The target is an IS5 family transposase from Enterobacteriaceae.

Target sequence: TRGEIAHLVIDSTGLKVFGEGEWKVRKHGKERRRIWRKLHLAVDSNTHEVVCADLSLNNVTDSEAFPGLIRQTHRKIRAAAADGAYDTRLCHDELSRKKISALIPPRKGAGYWPGEYADRNRAVANQRLSGSNARWK

Starting binder: DKFLKAFRKAAKEDAEEVKESGDEVDVDEAIKDMAKQFAKLEKKYSKNGGDDDEEEEYFRNIAKEVFKEILGI

Modelled complex:
Amino acid sequence: TRGEIAHLVIDSTGLKVFGEGEWKVRKHGKERRRIWRKLHLAVDSNTHEVVCADLSLNNVTDSEAFPGLIRQTHRKIRAAAADGAYDTRLCHDELSRKKISALIPPRKGAGYWPGEYADRNRAVANQRLSGSNARWK
Amino acid sequence: DKFLKAFRKAAKEDAEEVKESGDEVDVDEAIKDMAKQFAKLEKKYSKNGGDDDEEEEYFRNIAKEVFKEILGI
Repeated sequence: TRGEIAHLVIDSTGLKVFGEGEWKVRKHGKERRRIWRKLHLAVDSNTHEVVCADLSLNNVTDSEAFPGLIRQTHRKIRAAAADGAYDTRLCHDELSRKKISALIPPRKGAGYWPGEYADRNRAVANQRLSGSNARWK
Repeated sequence: DKFLKAFRKAAKEDAEEVKESGDEVDVDEAIKDMAKQFAKLEKKYSKNGGDDDEEEEYFRNIAKEVFKEILGI
């Protein structure tokens, strides 16, 4: 049986599928002919297992892809870590619904959110007190 | 393997775009670039990667089969 995932790392990376020298009519403005993609990954940081993987067009934001990505697994997850691109209500709501602890640094200049975001708002307050430190790492 | 599944999906989508575009594309170079990128990503995230050349060749062969099927070459 598959065990619980203690620490899942969420990340994305851009892909150049045709390479730089194979840009097609890119100066003619047909954006869907561009070869950029995003690979979205969820990795168990303890085992290094790639638990989830999804591919999207470049215009899909990291946070928009996150709910569909995490739903690829039904394993219990204790905590999920990601960079500030995932500091959105969409991502925090999805993690909260799944009872996953969110380890996401607030974006610089982040405001407080009304509602049930106490942990996230505490992170915002801590970030403001620390000034220029990137403490989430 | 979710990573391999994502790679096959990327190769399929690229081959279909090449077919639909009608543009001349250096297929061998596209396959090489795709395989190199994924071999690096697998090593970075999985830490199960072997020799970089072996991983790249593995992905290259898979992409060749996908491109052959989609493009009819």

Every structure and every effect on binding here is a computed estimate, not a measurement.

Trial 1 makes two swaps in the starting binder, our first baseline: F3Y and Q37N. In helix 1, F3 rests against target L41 and V50; in helix 2, Q37 lies on target L15 and hydrogen-bonds to the K16 backbone. Following these swaps, predicted binding is reduced. The variant cannot be placed reliably, but asparagine may be too short to reach that backbone.

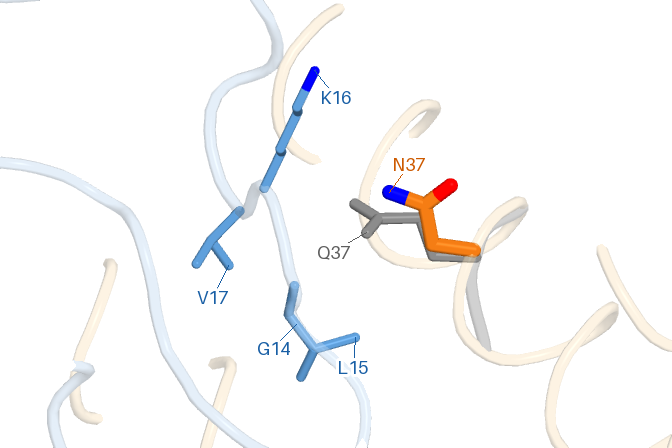
Q37N overlaid on the earlier pose near target L15 and K16, with the old side chain gray, the new one orange and target residues blue. Here and below, any dashes link polar atoms that lie close in one sampled model; the description keeps to bonds found in a majority of the models.

Trial 2 tries E24H, V25L and Q37M. In the binder's loop, E24 has no lasting contact and V25 leans on target F18, while Q37 bonds to target K16. Predicted affinity is flagged as down. No dependable pose emerges, though methionine's inability to replace glutamine's hydrogen bond is a possible cause.

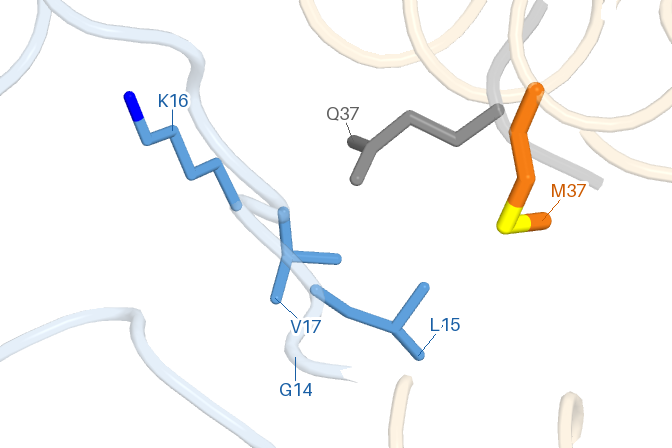
Q37M overlaid on the earlier pose, beside target L15 and K16.

Trial 3 makes E24Y and D51S, at binder loop positions with no stable target contact. The pair likely makes a tighter binder, by prediction, and joins the baseline. Y24 only grazes target V25, S51 finds no partner, and binder K9 loses its salt bridge to target D54. These contacts do not explain the gain.

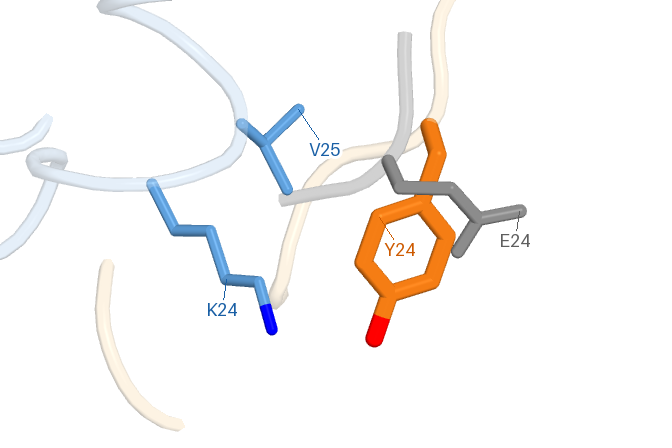
E24Y beside target K24 and V25.

Trial 4 alters the binder by V18A and Y45N. V18 sits against target F18, while Y45, in helix 2, hydrogen-bonds to target D11 and presses on D11, L41 and V43. The predicted grip loosens. There is no trustworthy pose to inspect, but both swaps shrink a side chain and plausibly give up hydrophobic packing.

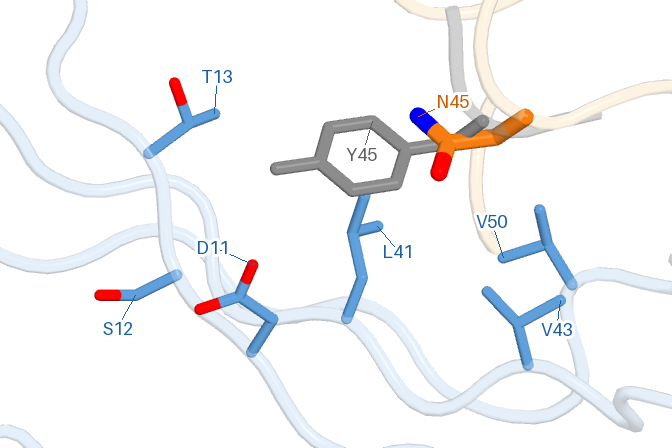
Y45N near target D11, L41 and V43.

Trial 5 pairs L41I with S46P in helix 2. Binder L41 rests on target T13, and S46 brushes target H48 and V50. Following the swaps, modelled binding is reduced. I41 reaches target T13, L15 and L39, but packing is lost between binder Y45 and target D11, and between binder K47 and target H48. Proline, which lacks a backbone NH, may disturb the end of the helix.

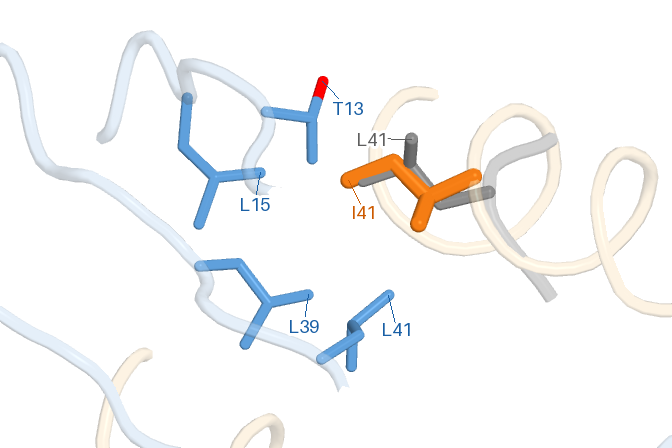
Binder L41I near target T13, L15 and L39.

Trial 6 combines A6V, D23Q and L41I. A6 skims target L39, A53 and L55, loop residue D23 forms a salt bridge with target R32, and binder L41 meets target T13. Predicted affinity registers as up, and all three swaps carry forward. V6 nestles against target L39, A53, D54 and L55, and I41 against T13 and L39. Q23 only brushes target K24 and H28, and binder K9 leaves target L55. Fuller packing around target L39 may outweigh the lost contacts.

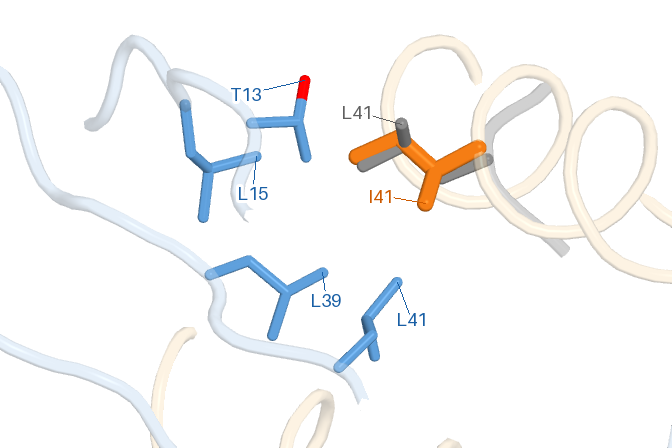
Binder L41I with target T13, L15, L39 and L41.

Trial 7 tries K2R, E17S and Q23M. K2 hydrogen-bonds to the backbone of target Q72, E17 now has no regular partner, and Q23 grazes target K24 and H28. The binder is expected to be about as tight as the baseline, which stays. In a shifted pose, R2 bonds to the backbones of target V51 and Q72, M23 lies on target W23, and S17 skims the loop around target F18. Added contacts evidently need not raise predicted affinity.

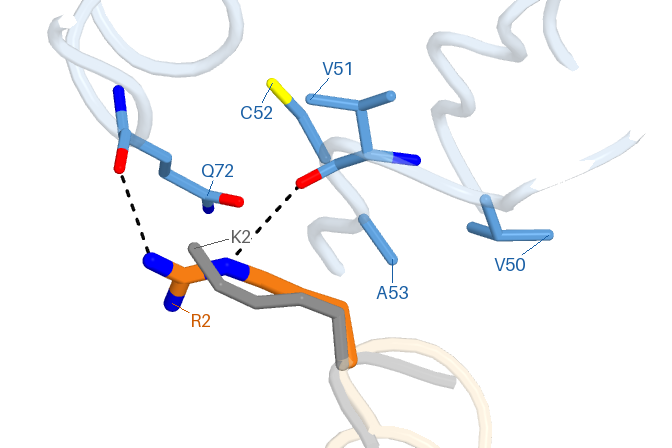
K2R near target V51 and Q72.

Trial 8 alters the binder by E17N, Q23K and I41S. E17 is unengaged, Q23 lightly meets target K24 and H28, and I41 covers target T13 and L39. The computed grip loosens greatly. All three new residues make only glancing contact: N17 with target R34 and R37, K23 with K24, and S41 with T13, L15 and L39. Serine is probably too small and polar for that largely hydrophobic patch, though its effect is not isolated.

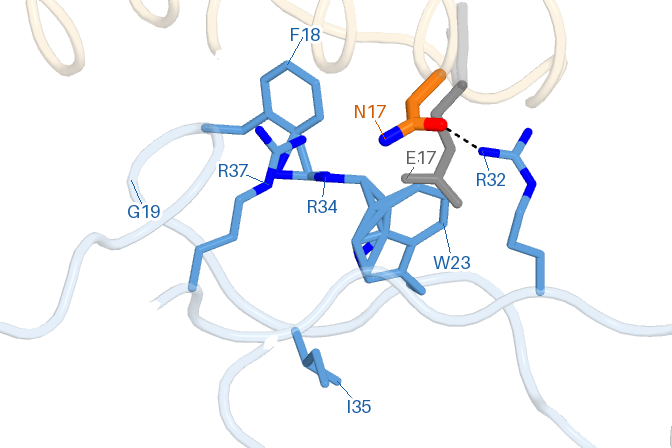
E17N near target R34 and R37.

Trial 9 makes A10G, A30K and I41Y. A10 just reaches target L55, A30 just reaches target F18, and I41 sits on target T13 and L39. Following these swaps, predicted binding falls. Y41 meets target T13 and L15 and bonds to the G14 backbone, but the pose moves: binder K2 and Q37 lose their hydrogen bonds, and Y45 leaves target V43. The new ring may be too bulky, and glycine may also weaken helix 1.

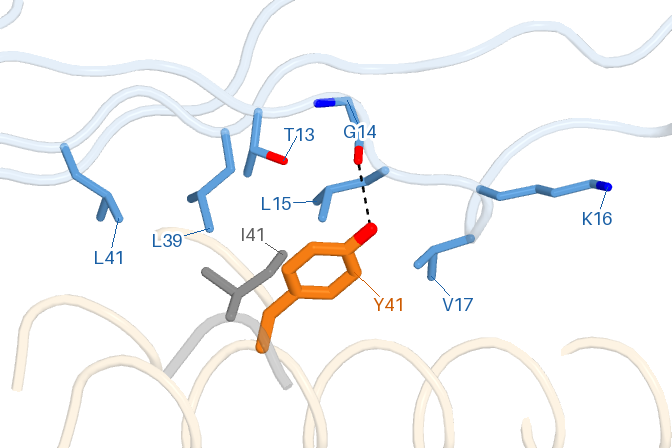
I41Y beside target T13, G14 and L15.

Trial 10 tests E17W, D26R and Q37M. E17 and D26 have no lasting contacts, while Q37 lies along target L15 and K16 and bonds to the latter's backbone. Modelled affinity is flagged as down. W17 grazes target I35, R26 grazes target W23, and M37 keeps only target L15. The faint additions seemingly cannot repay the missing hydrogen bond.

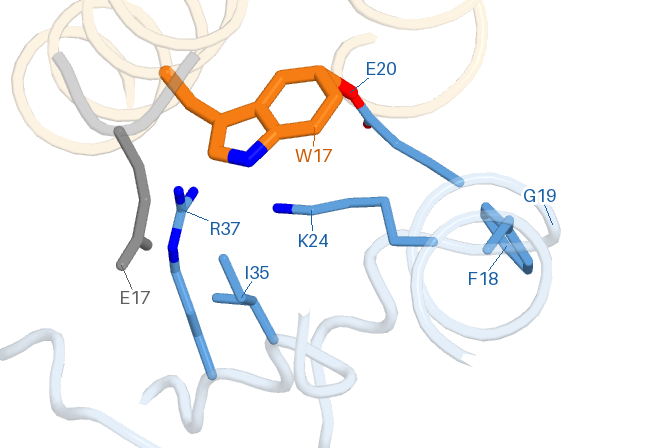
E17W near target F18, I35 and R37.

Trial 11 combines Q23W, I41S and Y45F. Q23 skims target K24 and H28, I41 rests on target T13 and L39, and Y45 bonds to target D11 while covering L41 and V43. The predicted result is a far looser binder. F45 lies on target T13, L41 and V43 but lacks the hydroxyl for D11, and binder S41 and W23 make only slight contact. The losses at positions 41 and 45 may both contribute.

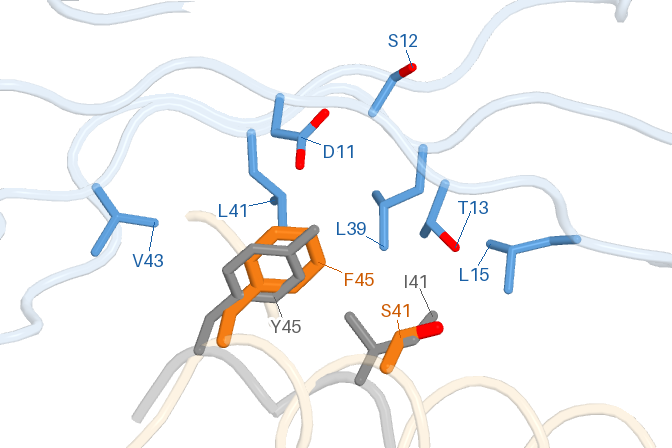
Y45F and I41S near target D11, T13, L39, L41 and V43.

Trial 12 alters the binder by Y24D and S46P. Y24 has no consistent contact, and S46 brushes target H48. The modelled grip slackens. D24 stays unengaged and P46 still brushes H48, while binder K2 loses its bond to target Q72. The local contacts explain little; backbone strain from proline is one possibility.

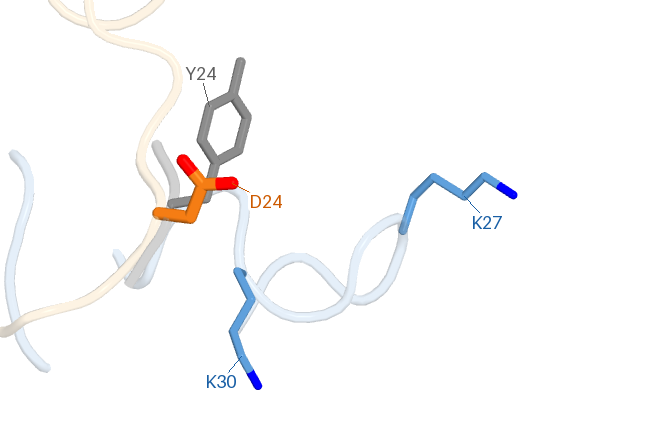
Y24D with target K27 and K30.

Trial 13 pairs V6R with A30W. V6 fits against target L39, A53, D54 and L55, and A30 grazes target F18. Following the swaps, predicted binding drops sharply. No reliable pose is found. A long, charged arginine probably suits that mostly nonpolar site poorly, although tryptophan could also crowd the interface.

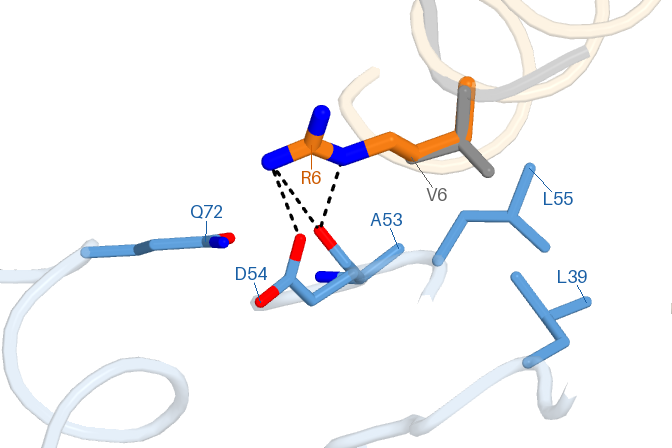
V6R near target L39, A53, D54 and L55.

Trial 14 makes A10S and M34L. A10 lightly touches target L55, and M34, in helix 2, has no stable target contact. Computed affinity reads as up, so this becomes the baseline. S10 skims target L15 and L55, and L34 remains unengaged. Elsewhere, binder K9 meets target L55, F38 meets target L39, and E13 gains a backbone hydrogen bond to target R37, while K2 loses its bond to target Q72. The benefit may be indirect, through a subtle resettling of the helices.

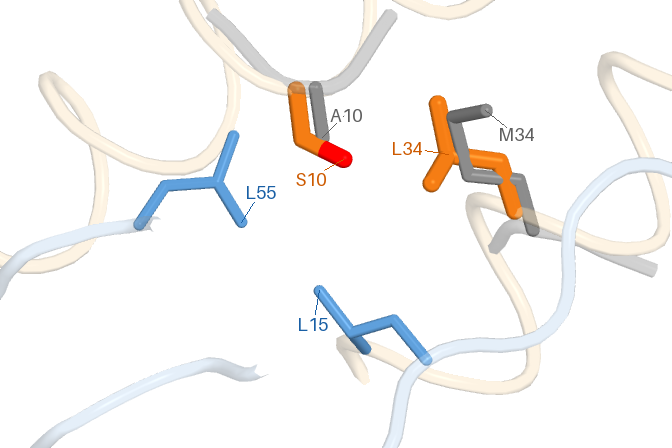
A10S and M34L with target L15 and L55.

Trial 15 tries D14T and S46P. D14, in helix 1, forms a salt bridge with target R37, and S46 grazes target H48. The pair is expected to make a much looser binder. T14 rests on target V17 and P46 on target H48, but the bridge goes, as do other helix 1 contacts with target D54, L55 and R37. Those losses cannot be separated from any strain due to proline.

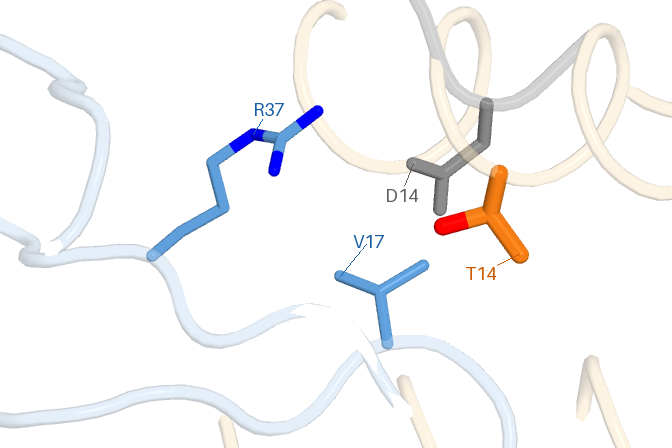
D14T beside target V17 and R37.

Trial 16 alters the binder by Q37M and S46Y. Q37 touches target L15 and bonds to the K16 backbone, while S46 skims target H48. The predicted grip weakens greatly. The pose is uncertain, so the reason is a guess: methionine forfeits the hydrogen bond, and tyrosine may be too large for its spot.

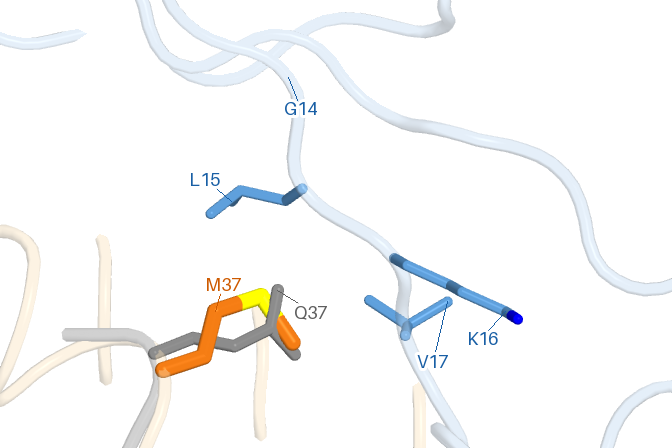
Q37M near target G14, L15, K16 and V17.

Trial 17 pairs V6T with D14R. V6 sits against target L39, A53 and D54, and D14 bridges to target R37. Following the swaps, predicted binding is enhanced, and both enter the baseline. T6 keeps valine's branched shape against target L39 and A53 and adds a hydrogen bond to the A53 backbone. R14 stretches along target V17 and W36 and bonds to the F18 backbone. Binder E13 also gains packing on target W36, and D33 a salt bridge with target R33. Either swap may help by combining packing with a backbone bond.

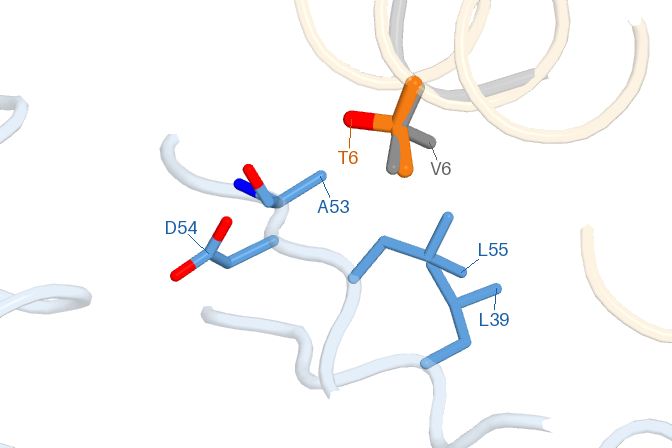
V6T beside target L39 and A53.

Trial 18 tests E17H and Y45V. E17 now hydrogen-bonds to target W36, and Y45 bonds to target D11 while lying on L41 and V43. Predicted affinity is flagged as down. H17 has no lasting contact, and V45 retains only target V43. Losing the hydrogen bonds and the ring's packing is the likely cost.

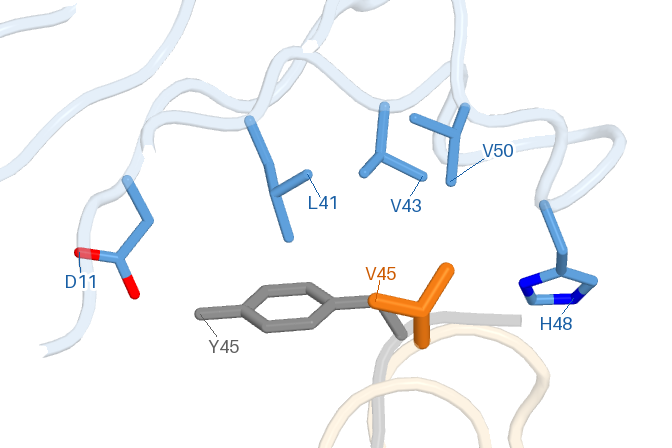
Y45V near target D11, L41 and V43.

The best design is the one from trial 17, carrying A6T, A10S, D14R, D23Q, E24Y, M34L, L41I and D51S relative to the start. It is predicted to bind far better than the starting binder, and its interface is modelled with confidence.

Final binder: DKFLKTFRKSAKERAEEVKESGQYVDVDEAIKDLAKQFAKIEKKYSKNGGSDDEEEEYFRNIAKEVFKEILGI

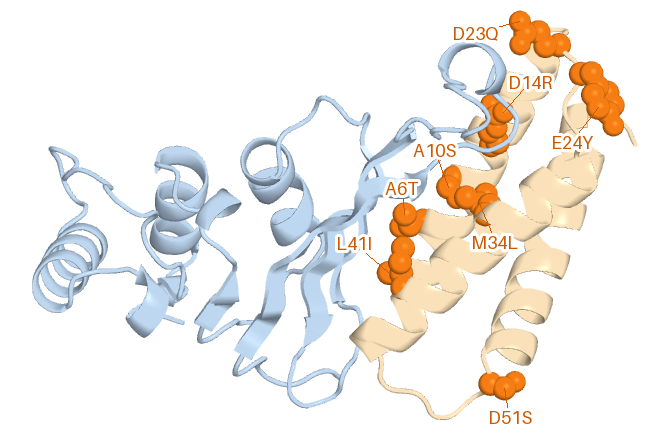
The final complex, with the target pale blue, the binder pale orange and side chains that differ from the start as orange spheres.

The predictions favor a binder that covers the hydrophobic face of the target's strands while hydrogen-bonding to nearby backbone. Since swaps always come in groups here, each preference is an inference. In helix 1, position 6 suits a compact, branched side chain against target L39 and A53, with threonine adding a backbone bond. Position 14 suits arginine, long enough to span target V17, F18 and W36. Alongside them, binder F3 covers target L41 and V50, S10 meets target L55, E13 pairs with target R37, and E17 bonds to target W36.

In helix 2, the predictions favor glutamine at 37 for the target K16 backbone, a medium hydrophobic residue such as isoleucine at 41 for target T13 and L39, and tyrosine at 45, whose hydroxyl reaches target D11 and whose ring covers target L41 and V43. Binder F38 adds packing on target L15 and L39. Designs fare worse in prediction when they replace binder Q37 or Y45, or carry serine or tyrosine at 41, arginine at 6, or proline at 46.